# Editing a minibinder against UDP-N-acetylglucosamine 2-epimerase

The target was UDP-N-acetylglucosamine 2-epimerase from Gammaproteobacteria.

Target sequence: MFNVGTIGNEHLHRTPMLSLEELQSSLQFALENPFFIVTYHPVTIADEPALQSFKNILNALEQFPNHQIILTYPNADDGGRSLIPILEAYANEQPTRVLAIKSLGQQRYLSAVKLAAAVIGNSSSGISEVPSLGVPTINIGQRQKGRLSAHSVLHTDTRTDDIVNAIEIALKGMDKKKFNNPYGEGSVSYKIISTIKTHKIFQTKKFHDL

Starting binder: MTPAERRERRYNLMIQRHNEGHAKFTELDVPNGQRRAFVQTLIARFDDGSLTDEAFDGLMAEARAAVEALQ

A model of the two together, with the target as the first chain:
Amino acid sequence: MFNVGTIGNEHLHRTPMLSLEELQSSLQFALENPFFIVTYHPVTIADEPALQSFKNILNALEQFPNHQIILTYPNADDGGRSLIPILEAYANEQPTRVLAIKSLGQQRYLSAVKLAAAVIGNSSSGISEVPSLGVPTINIGQRQKGRLSAHSVLHTDTRTDDIVNAIEIALKGMDKKKFNNPYGEGSVSYKIISTIKTHKIFQTKKFHDL
Amino acid sequence: MTPAERRERRYNLMIQRHNEGHAKFTELDVPNGQRRAFVQTLIARFDDGSLTDEAFDGLMAEARAAVEALQ
Repeated sequence: MFNVGTIGNEHLHRTPMLSLEELQSSLQFALENPFFIVTYHPVTIADEPALQSFKNILNALEQFPNHQIILTYPNADDGGRSLIPILEAYANEQPTRVLAIKSLGQQRYLSAVKLAAAVIGNSSSGISEVPSLGVPTINIGQRQKGRLSAHSVLHTDTRTDDIVNAIEIALKGMDKKKFNNPYGEGSVSYKIISTIKTHKIFQTKKFHDL
Repeated sequence: MTPAERRERRYNLMIQRHNEGHAKFTELDVPNGQRRAFVQTLIARFDDGSLTDEAFDGLMAEARAAVEALQ
């Protein structure tokens, strides 16, 4: 009857969701295109080397250049410190496509998931929370091995080509018009674009001065 | 059933078949090239509307035969 995470997901009903405009303002980052949320945590399993696995994920994301990326930092306590230079270089090379952020917090995270094209990586949330928000998960590697998962979760290895194929499958489920506005056809996206053009606030120079 | 509902059913089937293949190919230690070819075939059959139970069973049989030939 109940699937994994049903009882543990009561907070999804209580967390007020941000609109796309509110999310962009809170992040200080324009989300003008479909986007992925990406989180990779190092694992201590010898057959999943963390640096190579993370590089493979980034290489896979490069096959989808029209998708923006919200890329969350691994915890330094979990051995993630070695990934940080690669993560930051990737985001710095593409500052309007890739947002690197240490923590979204619960409200921004759930709001972003609901608006995302897919959640990609090995987070526990990708198994337990994301399916309840109606968004596909690409679960990479063995960190979540053995957990019961919803039918919206694609399981894949850490090789770039396998990740690309899983993303391609996940994207087949989105009516291409659905990427435009989770609240209806196009109207929210048009309103946000118009607001950005009017204010000219998203000049790259201002974000780089931080 | 509407065309949108039929497409949604095919999409859910494609995910199910991908995960079934992933689990089985891991169990059988199928070479990576064959795993990738399998997924590309699933995608192609989804796109052209030809993804059926018989087509999947055929792909799985081919993968098993390839592993057995390597033994």

Every structure and effect described here was predicted by computer, and none was measured.

## R7F

Arg7, on the binder's first helix, hydrogen-bonded to the backbone of the target's Lys172. With phenylalanine in its place, predicted affinity was far lower, and no reliable binding arrangement emerged. A phenyl ring cannot donate that hydrogen bond, which probably contributed to the loss.

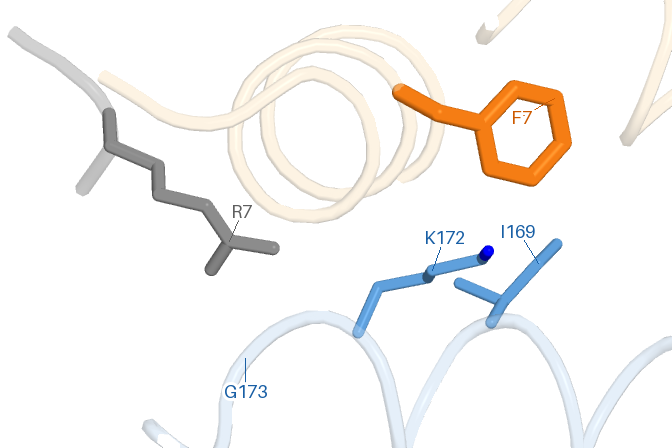
R7F overlaid on the earlier pose, with the old side chain in gray, the new one in orange, and the target's Ile169, Lys172 and Gly173 in blue. Each close-up shows one of several predicted models, with close polar atoms joined by dashes; only those that persist from model to model count as bonds in the text.

## R35L/R36Y/Q40E

On the binder's second helix, Arg35 and Arg36 formed salt bridges with the target's Asp157 and Asp161, respectively, while Gln40 hydrogen-bonded to its Asn165. Changing all three was predicted to be very damaging, leaving the binder's placement uncertain. Removing positive charges and adding a negative one likely suited this acidic surface poorly.

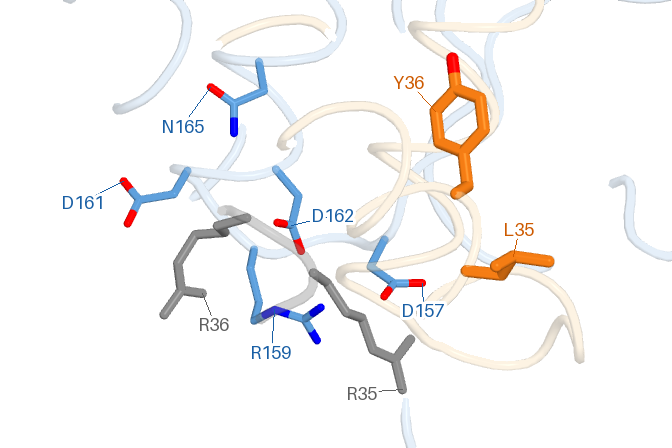
R35L and R36Y overlaid on the earlier pose, near the target's Asp157, Arg159 and Asp161.

## N19A/Q40I/F46D

The binder's Asn19 hydrogen-bonded to the target backbone at Val153 and His155, Gln40 bonded to the target's Asn165, and Phe46 lay against its Lys172. The variant was predicted to bind much more weakly and had no dependable pose. Alanine and isoleucine side chains cannot hydrogen-bond, a plausible cause, though the edits' effects could not be separated.

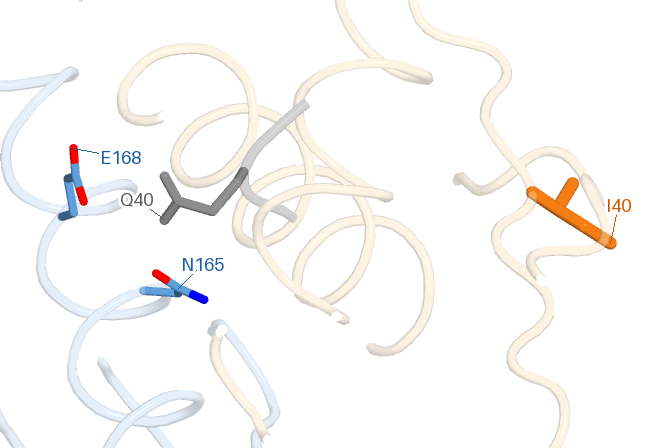
Q40I superimposed on the earlier pose, beside the target's Asn165 and Glu168.

## N19F

This edit changed only the binder's Asn19, the hydrogen-bond partner of Val153 and His155 in a target strand. The predicted effect was strongly negative, with no convincing complex. A small amide can both donate and accept bonds along an exposed backbone; phenylalanine does neither and may also have been too bulky.

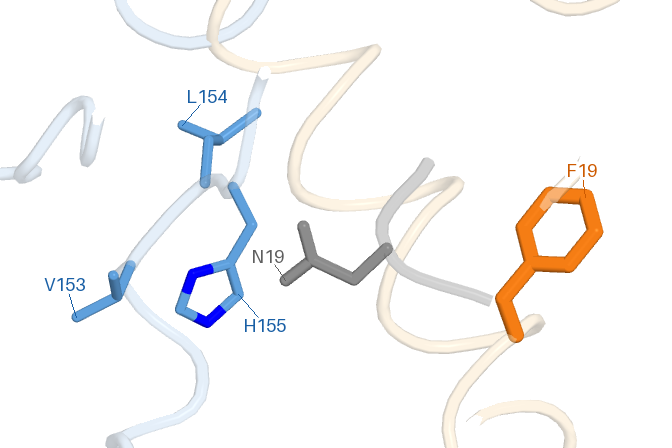
N19F overlaid on the earlier pose, with the target's Val153, Leu154 and His155.

## R35A

The binder's Arg35 paired with the target's Asp157 while sitting near its positively charged Arg159. Trimming it to alanine sharply lowered predicted affinity, and the binder could not be placed reliably. Attraction to the acidic surface apparently outweighed any repulsion between the arginines.

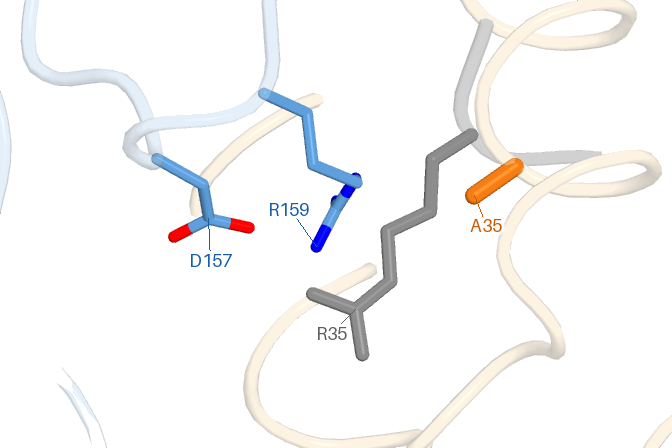
R35A superimposed on the earlier pose, near the target's Asp157 and Arg159.

## I43N

Ile43, on the binder's second helix, rested against Glu168 and Ile169 of a target helix. Asparagine there was predicted to be highly damaging. No trustworthy pose remained to inspect, but a polar amide was probably a poor substitute for hydrocarbon next to the target's Ile169.

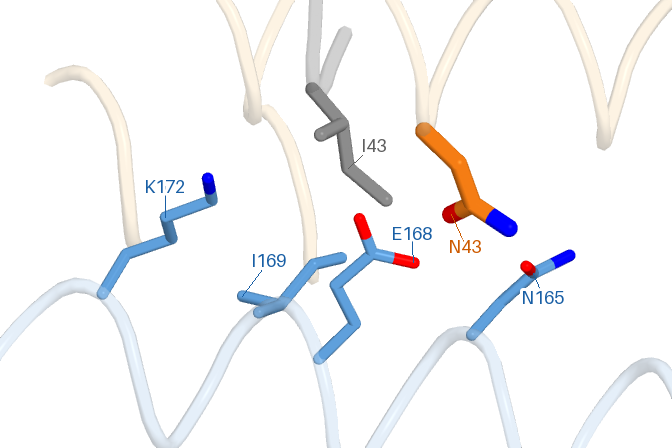
I43N overlaid on the earlier pose, with the target's Glu168, Ile169 and Lys172.

## R36A

The binder's Arg36 touched the target's Asp161 and formed a salt bridge with it, but also lay close to its Arg159. With alanine substituted, predicted affinity was higher, and this variant replaced the starting design as the running best.

Ala36 only grazed the target's Asn165. Elsewhere, the binder's His22 gained contact with the target's Asp157, and Gln40 gained a hydrogen bond to its Glu168. Relief of repulsion from Arg159 may have helped in this particular arrangement.

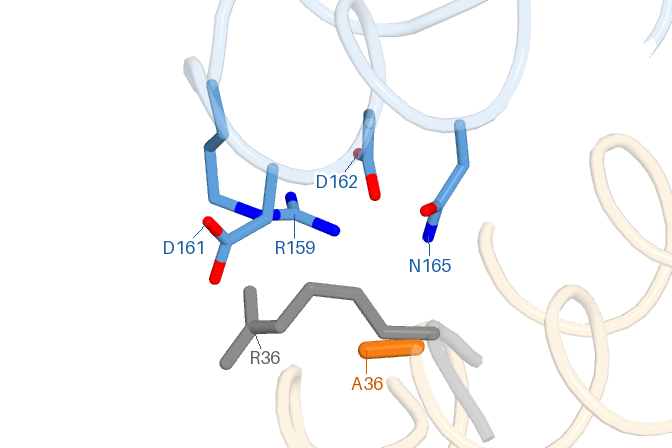
R36A beside the target's Arg159, Asp161 and Asn165.

## I15M/N19M/T26K

Along the binder's first helix, Ile15 met the target's Leu154, Asn19 bonded to the adjoining backbone, and Thr26 brushed its Asp157. Adding these edits to R36A made predicted affinity much lower and the pose unreliable. Losing the Asn19 amide was a likely contributor, in line with N19F, although the other edits may also have mattered.

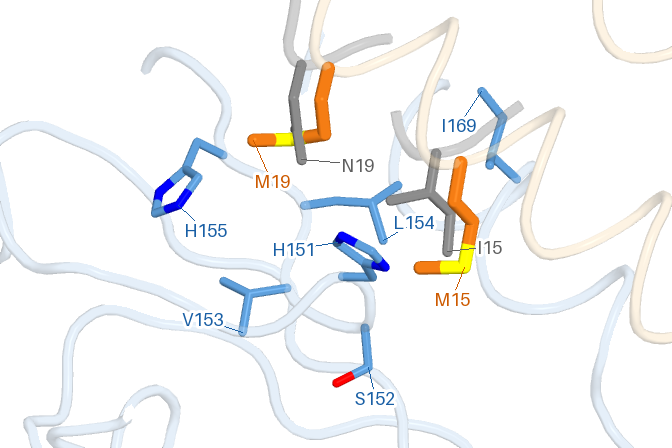
I15M and N19M with the target's Val153, Leu154 and His155.

## H18R/I43K/F46R

The binder's His18 sat against the target's Leu154 and Ile169, Ile43 against its Glu168 and Ile169, and Phe46 against its Lys172. Placing positive charges at all three had a large negative predicted effect, and no clear binding mode survived. Burying charge against nonpolar residues was probably costly, as was bringing it near a lysine.

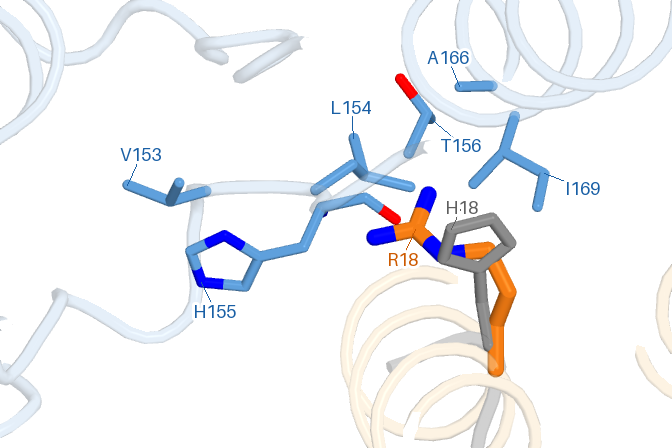
H18R overlaid on the earlier pose, near the target's Leu154, Ala166 and Ile169.

## Q40T

In the running best, Gln40 hydrogen-bonded to the target's Asn165 and Glu168. The threonine variant was predicted to bind far more weakly. Thr40 scarcely reached Asn165, and the binder's Ile43 lost contact with Glu168. Although polar, threonine seemed too short to span the gap.

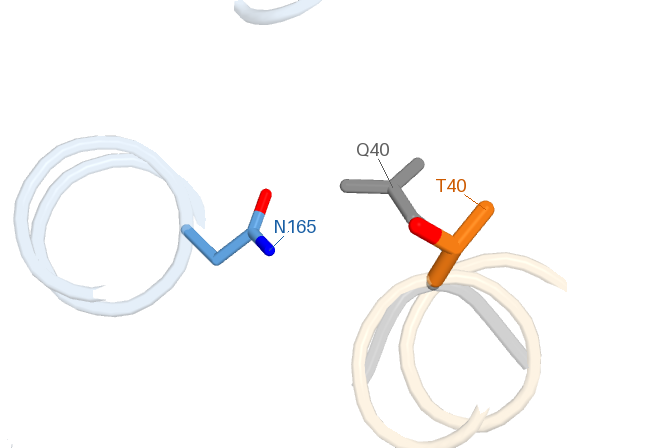
Q40T near the target's Asn165, with the old binder overlaid on the new pose.

## N12H/N32S/A36R

The binder's Asn12 touched the target's His151, Asn32 lay against and hydrogen-bonded to its Arg159, and Ala36 skimmed its Asn165. Together these edits were predicted to be advantageous, and all were carried forward, undoing R36A.

His12 kept the His151 contact, and Ser32 lightly touched the target's Asp161. The restored Arg36 found different partners, hydrogen-bonding to the target's Asn165 and forming a salt bridge with its Glu168. The binder's Arg35 switched from the target's Asp157 to Asp162, while Gln40 released Asn165. Arginine at position 36 may be acceptable when directed away from Arg159, but no single edit could be credited.

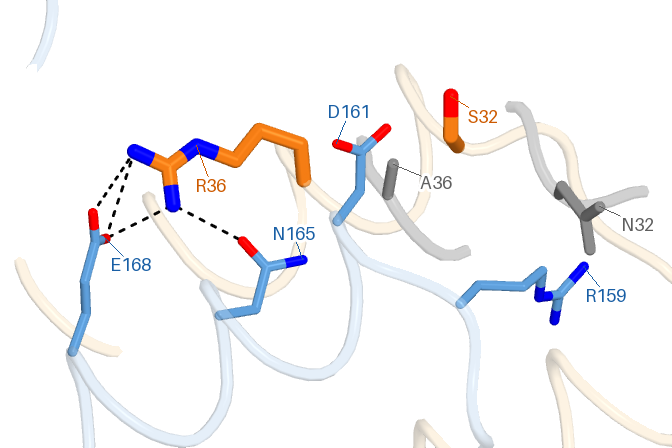
A36R and N32S with the target's Arg159, Asp161, Asn165 and Glu168.

## I15Y/V39N/I43Q

The binder's Ile15 now contacted the target's Ser152 and Leu154, Val39 its Asn165 and Ile169, and Ile43 its Ile169 and Lys172. With all three replaced, predicted affinity was far below that of the running best.

The pose moved. Tyr15 reached the target's Pro136 and Ile169 and bonded to its Ala170 backbone, while the binder's Arg7 and Tyr11 lost their backbone hydrogen bonds. Gln43 still touched Ile169, but Asn39 did not. Extra bulk and polarity probably disrupted a close nonpolar fit, despite the new contacts.

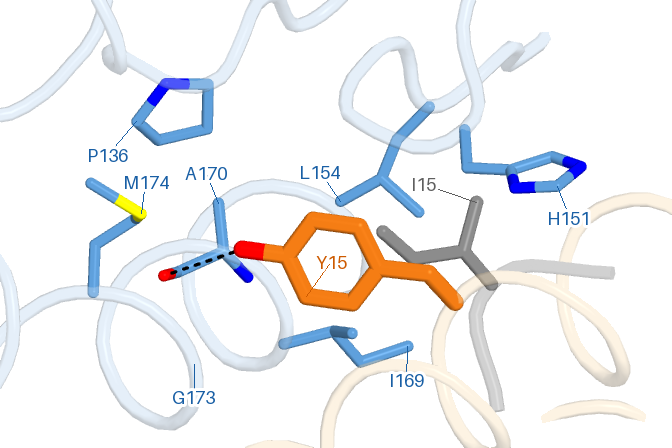
I15Y among the target's Pro136, Leu154, Ile169 and Ala170.

## I15G

Here the binder's Ile15, which leaned on the target's Ser152 and Leu154, lost its side chain entirely. The edit was predicted to be severely damaging. Gly15 hardly met Leu154, and the binder's His18 lost contact with it too. Glycine likely left a gap, and its flexibility may have loosened the helix.

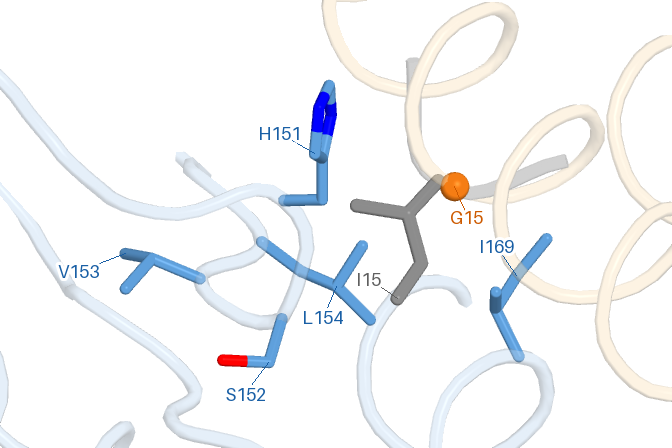
I15G beside the target's Ser152, Leu154 and Ile169.

## F46D

The binder's Phe46, lying against the target's Lys172, was changed to aspartate on its own. Predicted affinity was lower, though the drop was smaller than for I15G. Asp46 kept the contact and added a salt bridge, but the binder's Arg7 lost its bond to the Lys172 backbone. An exposed charge pair may have been worth less than a ring covering lysine's hydrocarbon stem.

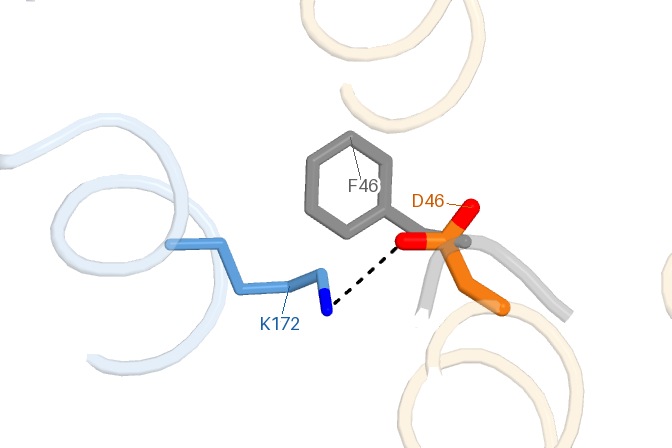
F46D next to the target's Lys172.

## H12Q/H22Y/R35L

The binder's His12 touched the target's His151, His22 lay along its His155, Thr156 and Asp157, and Arg35 paired with its Asp162. This variant was predicted to bind much more weakly, without a credible pose. As R35A suggested, losing the arginine could have been enough, so the histidine replacements could not be judged individually.

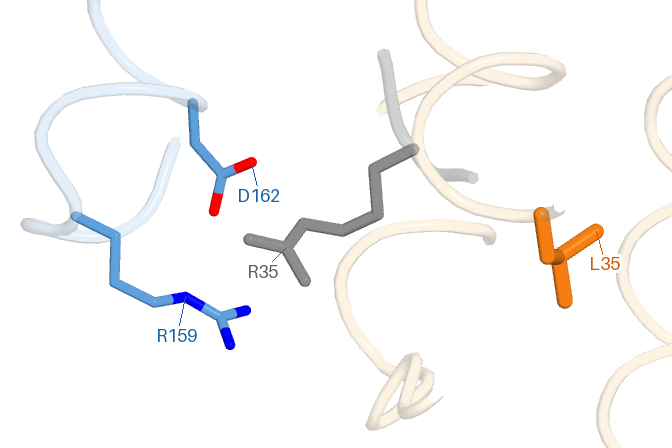
R35L overlaid on the earlier pose, with the target's Arg159 and Asp162.

## H22T/D29E/R35M

Asp29, in a binder loop, formed a salt bridge with the target's Arg159. It was edited along with His22, which contacted target residues 155 to 157, and Arg35, the partner of the target's Asp162. The predicted effect was strongly negative, and the binding geometry was unresolved. Methionine offers length without charge, again suggesting that Arg35's charge mattered, though the other edits could share the blame.

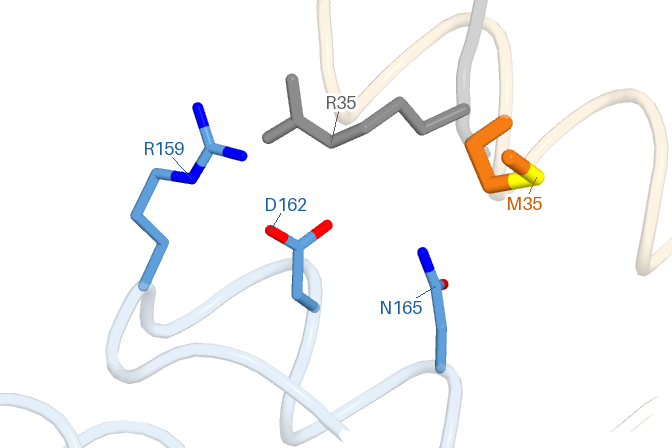
R35M superimposed on the earlier pose, near the target's Arg159, Asp162 and Asn165.

## G49P

Gly49 sat in a binder loop and made no lasting contact with the target. With proline there, the design was predicted to bind more tightly and became the running best.

Pro49 had no steady target contact either. The binder's Arg35 regained its salt bridge to the target's Asp157 while losing close packing with Asp162, and Ile43 and Asp47 gained packing against the target's Glu168 and Lys172, respectively. Proline may have stiffened the loop, but contacts at the edited position did not explain the gain.

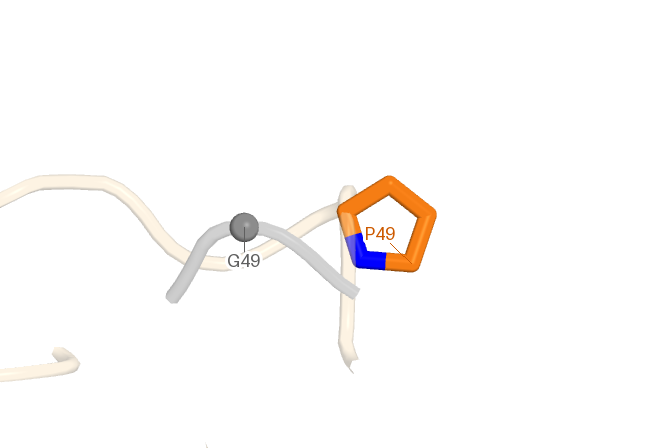
G49P with the old binder overlaid on the new pose and no target residue near enough to draw.

## V30I

Val30, in a binder loop, made glancing contact with the target's Arg159. Isoleucine was predicted to be tolerated, with essentially no change, and was not carried forward. The pose shifted and the binder's Ile43 gained contact with the target's Lys172, but Ile30 only brushed its Arg159 and Lys205. The position was probably too peripheral for an extra carbon to matter.

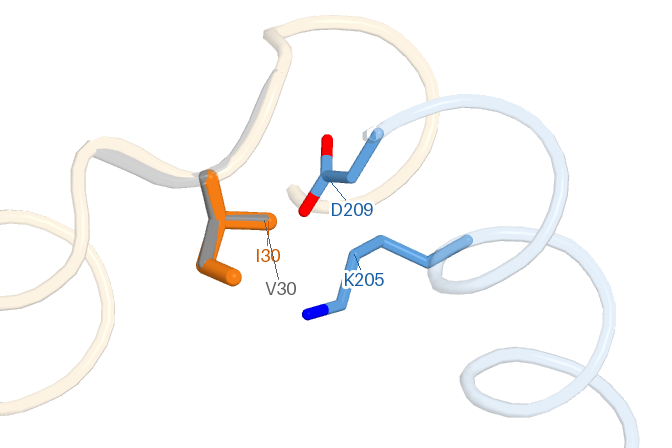
V30I near the target's Lys205 and Asp209, with the old binder overlaid on the new pose.

## The overall best: N12H/N32S/G49P

The best design carried N12H/N32S/G49P, with position 36 back at its original arginine. Its interface was modelled with confidence, and its predicted affinity was far higher than at the start.

Final binder: MTPAERRERRYHLMIQRHNEGHAKFTELDVPSGQRRAFVQTLIARFDDPSLTDEAFDGLMAEARAAVEALQ

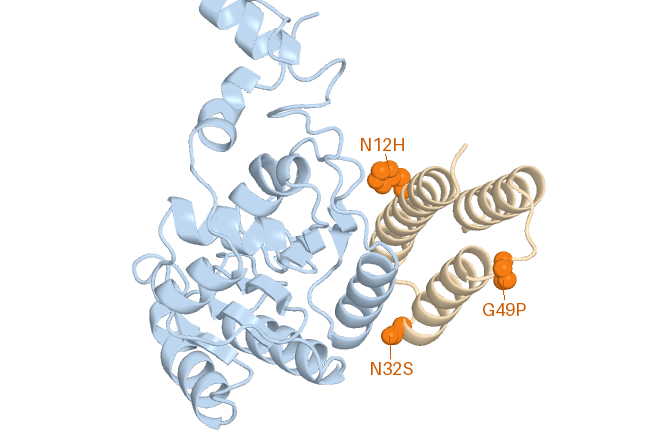
The final complex, with the target in pale blue, the binder in pale orange, and side chains that differ from the start as orange spheres.

## What this target wants from a binder

The predictions favored snug, uncharged packing over the target's Leu154 and Ile169, supplied by the binder's Met14, Ile15, His18, Val39 and Ile43. Beside the target's Lys172, they preferred phenylalanine to aspartate at binder position 46.

Around that core, they favored polar side chains with the reach to hydrogen-bond: the binder's Arg7, Tyr11 and Asn19 to the target backbone, and Gln40 to its Glu168. A positive charge at binder position 35 suited the target's Asp157 and Asp162, whereas the value of Arg36 seemed to depend on its surroundings. Proline at binder position 49 helped without steady contact. Single edits supported the importance of Arg7, Ile15, Asn19, Arg35, Gln40, Ile43 and Phe46; the other interface roles were inferred from contacts and combined edits.

The predictions argued against hollowing out the core, making it more polar, replacing backbone-bonding side chains with phenylalanine, shortening Gln40 or neutralizing Arg35.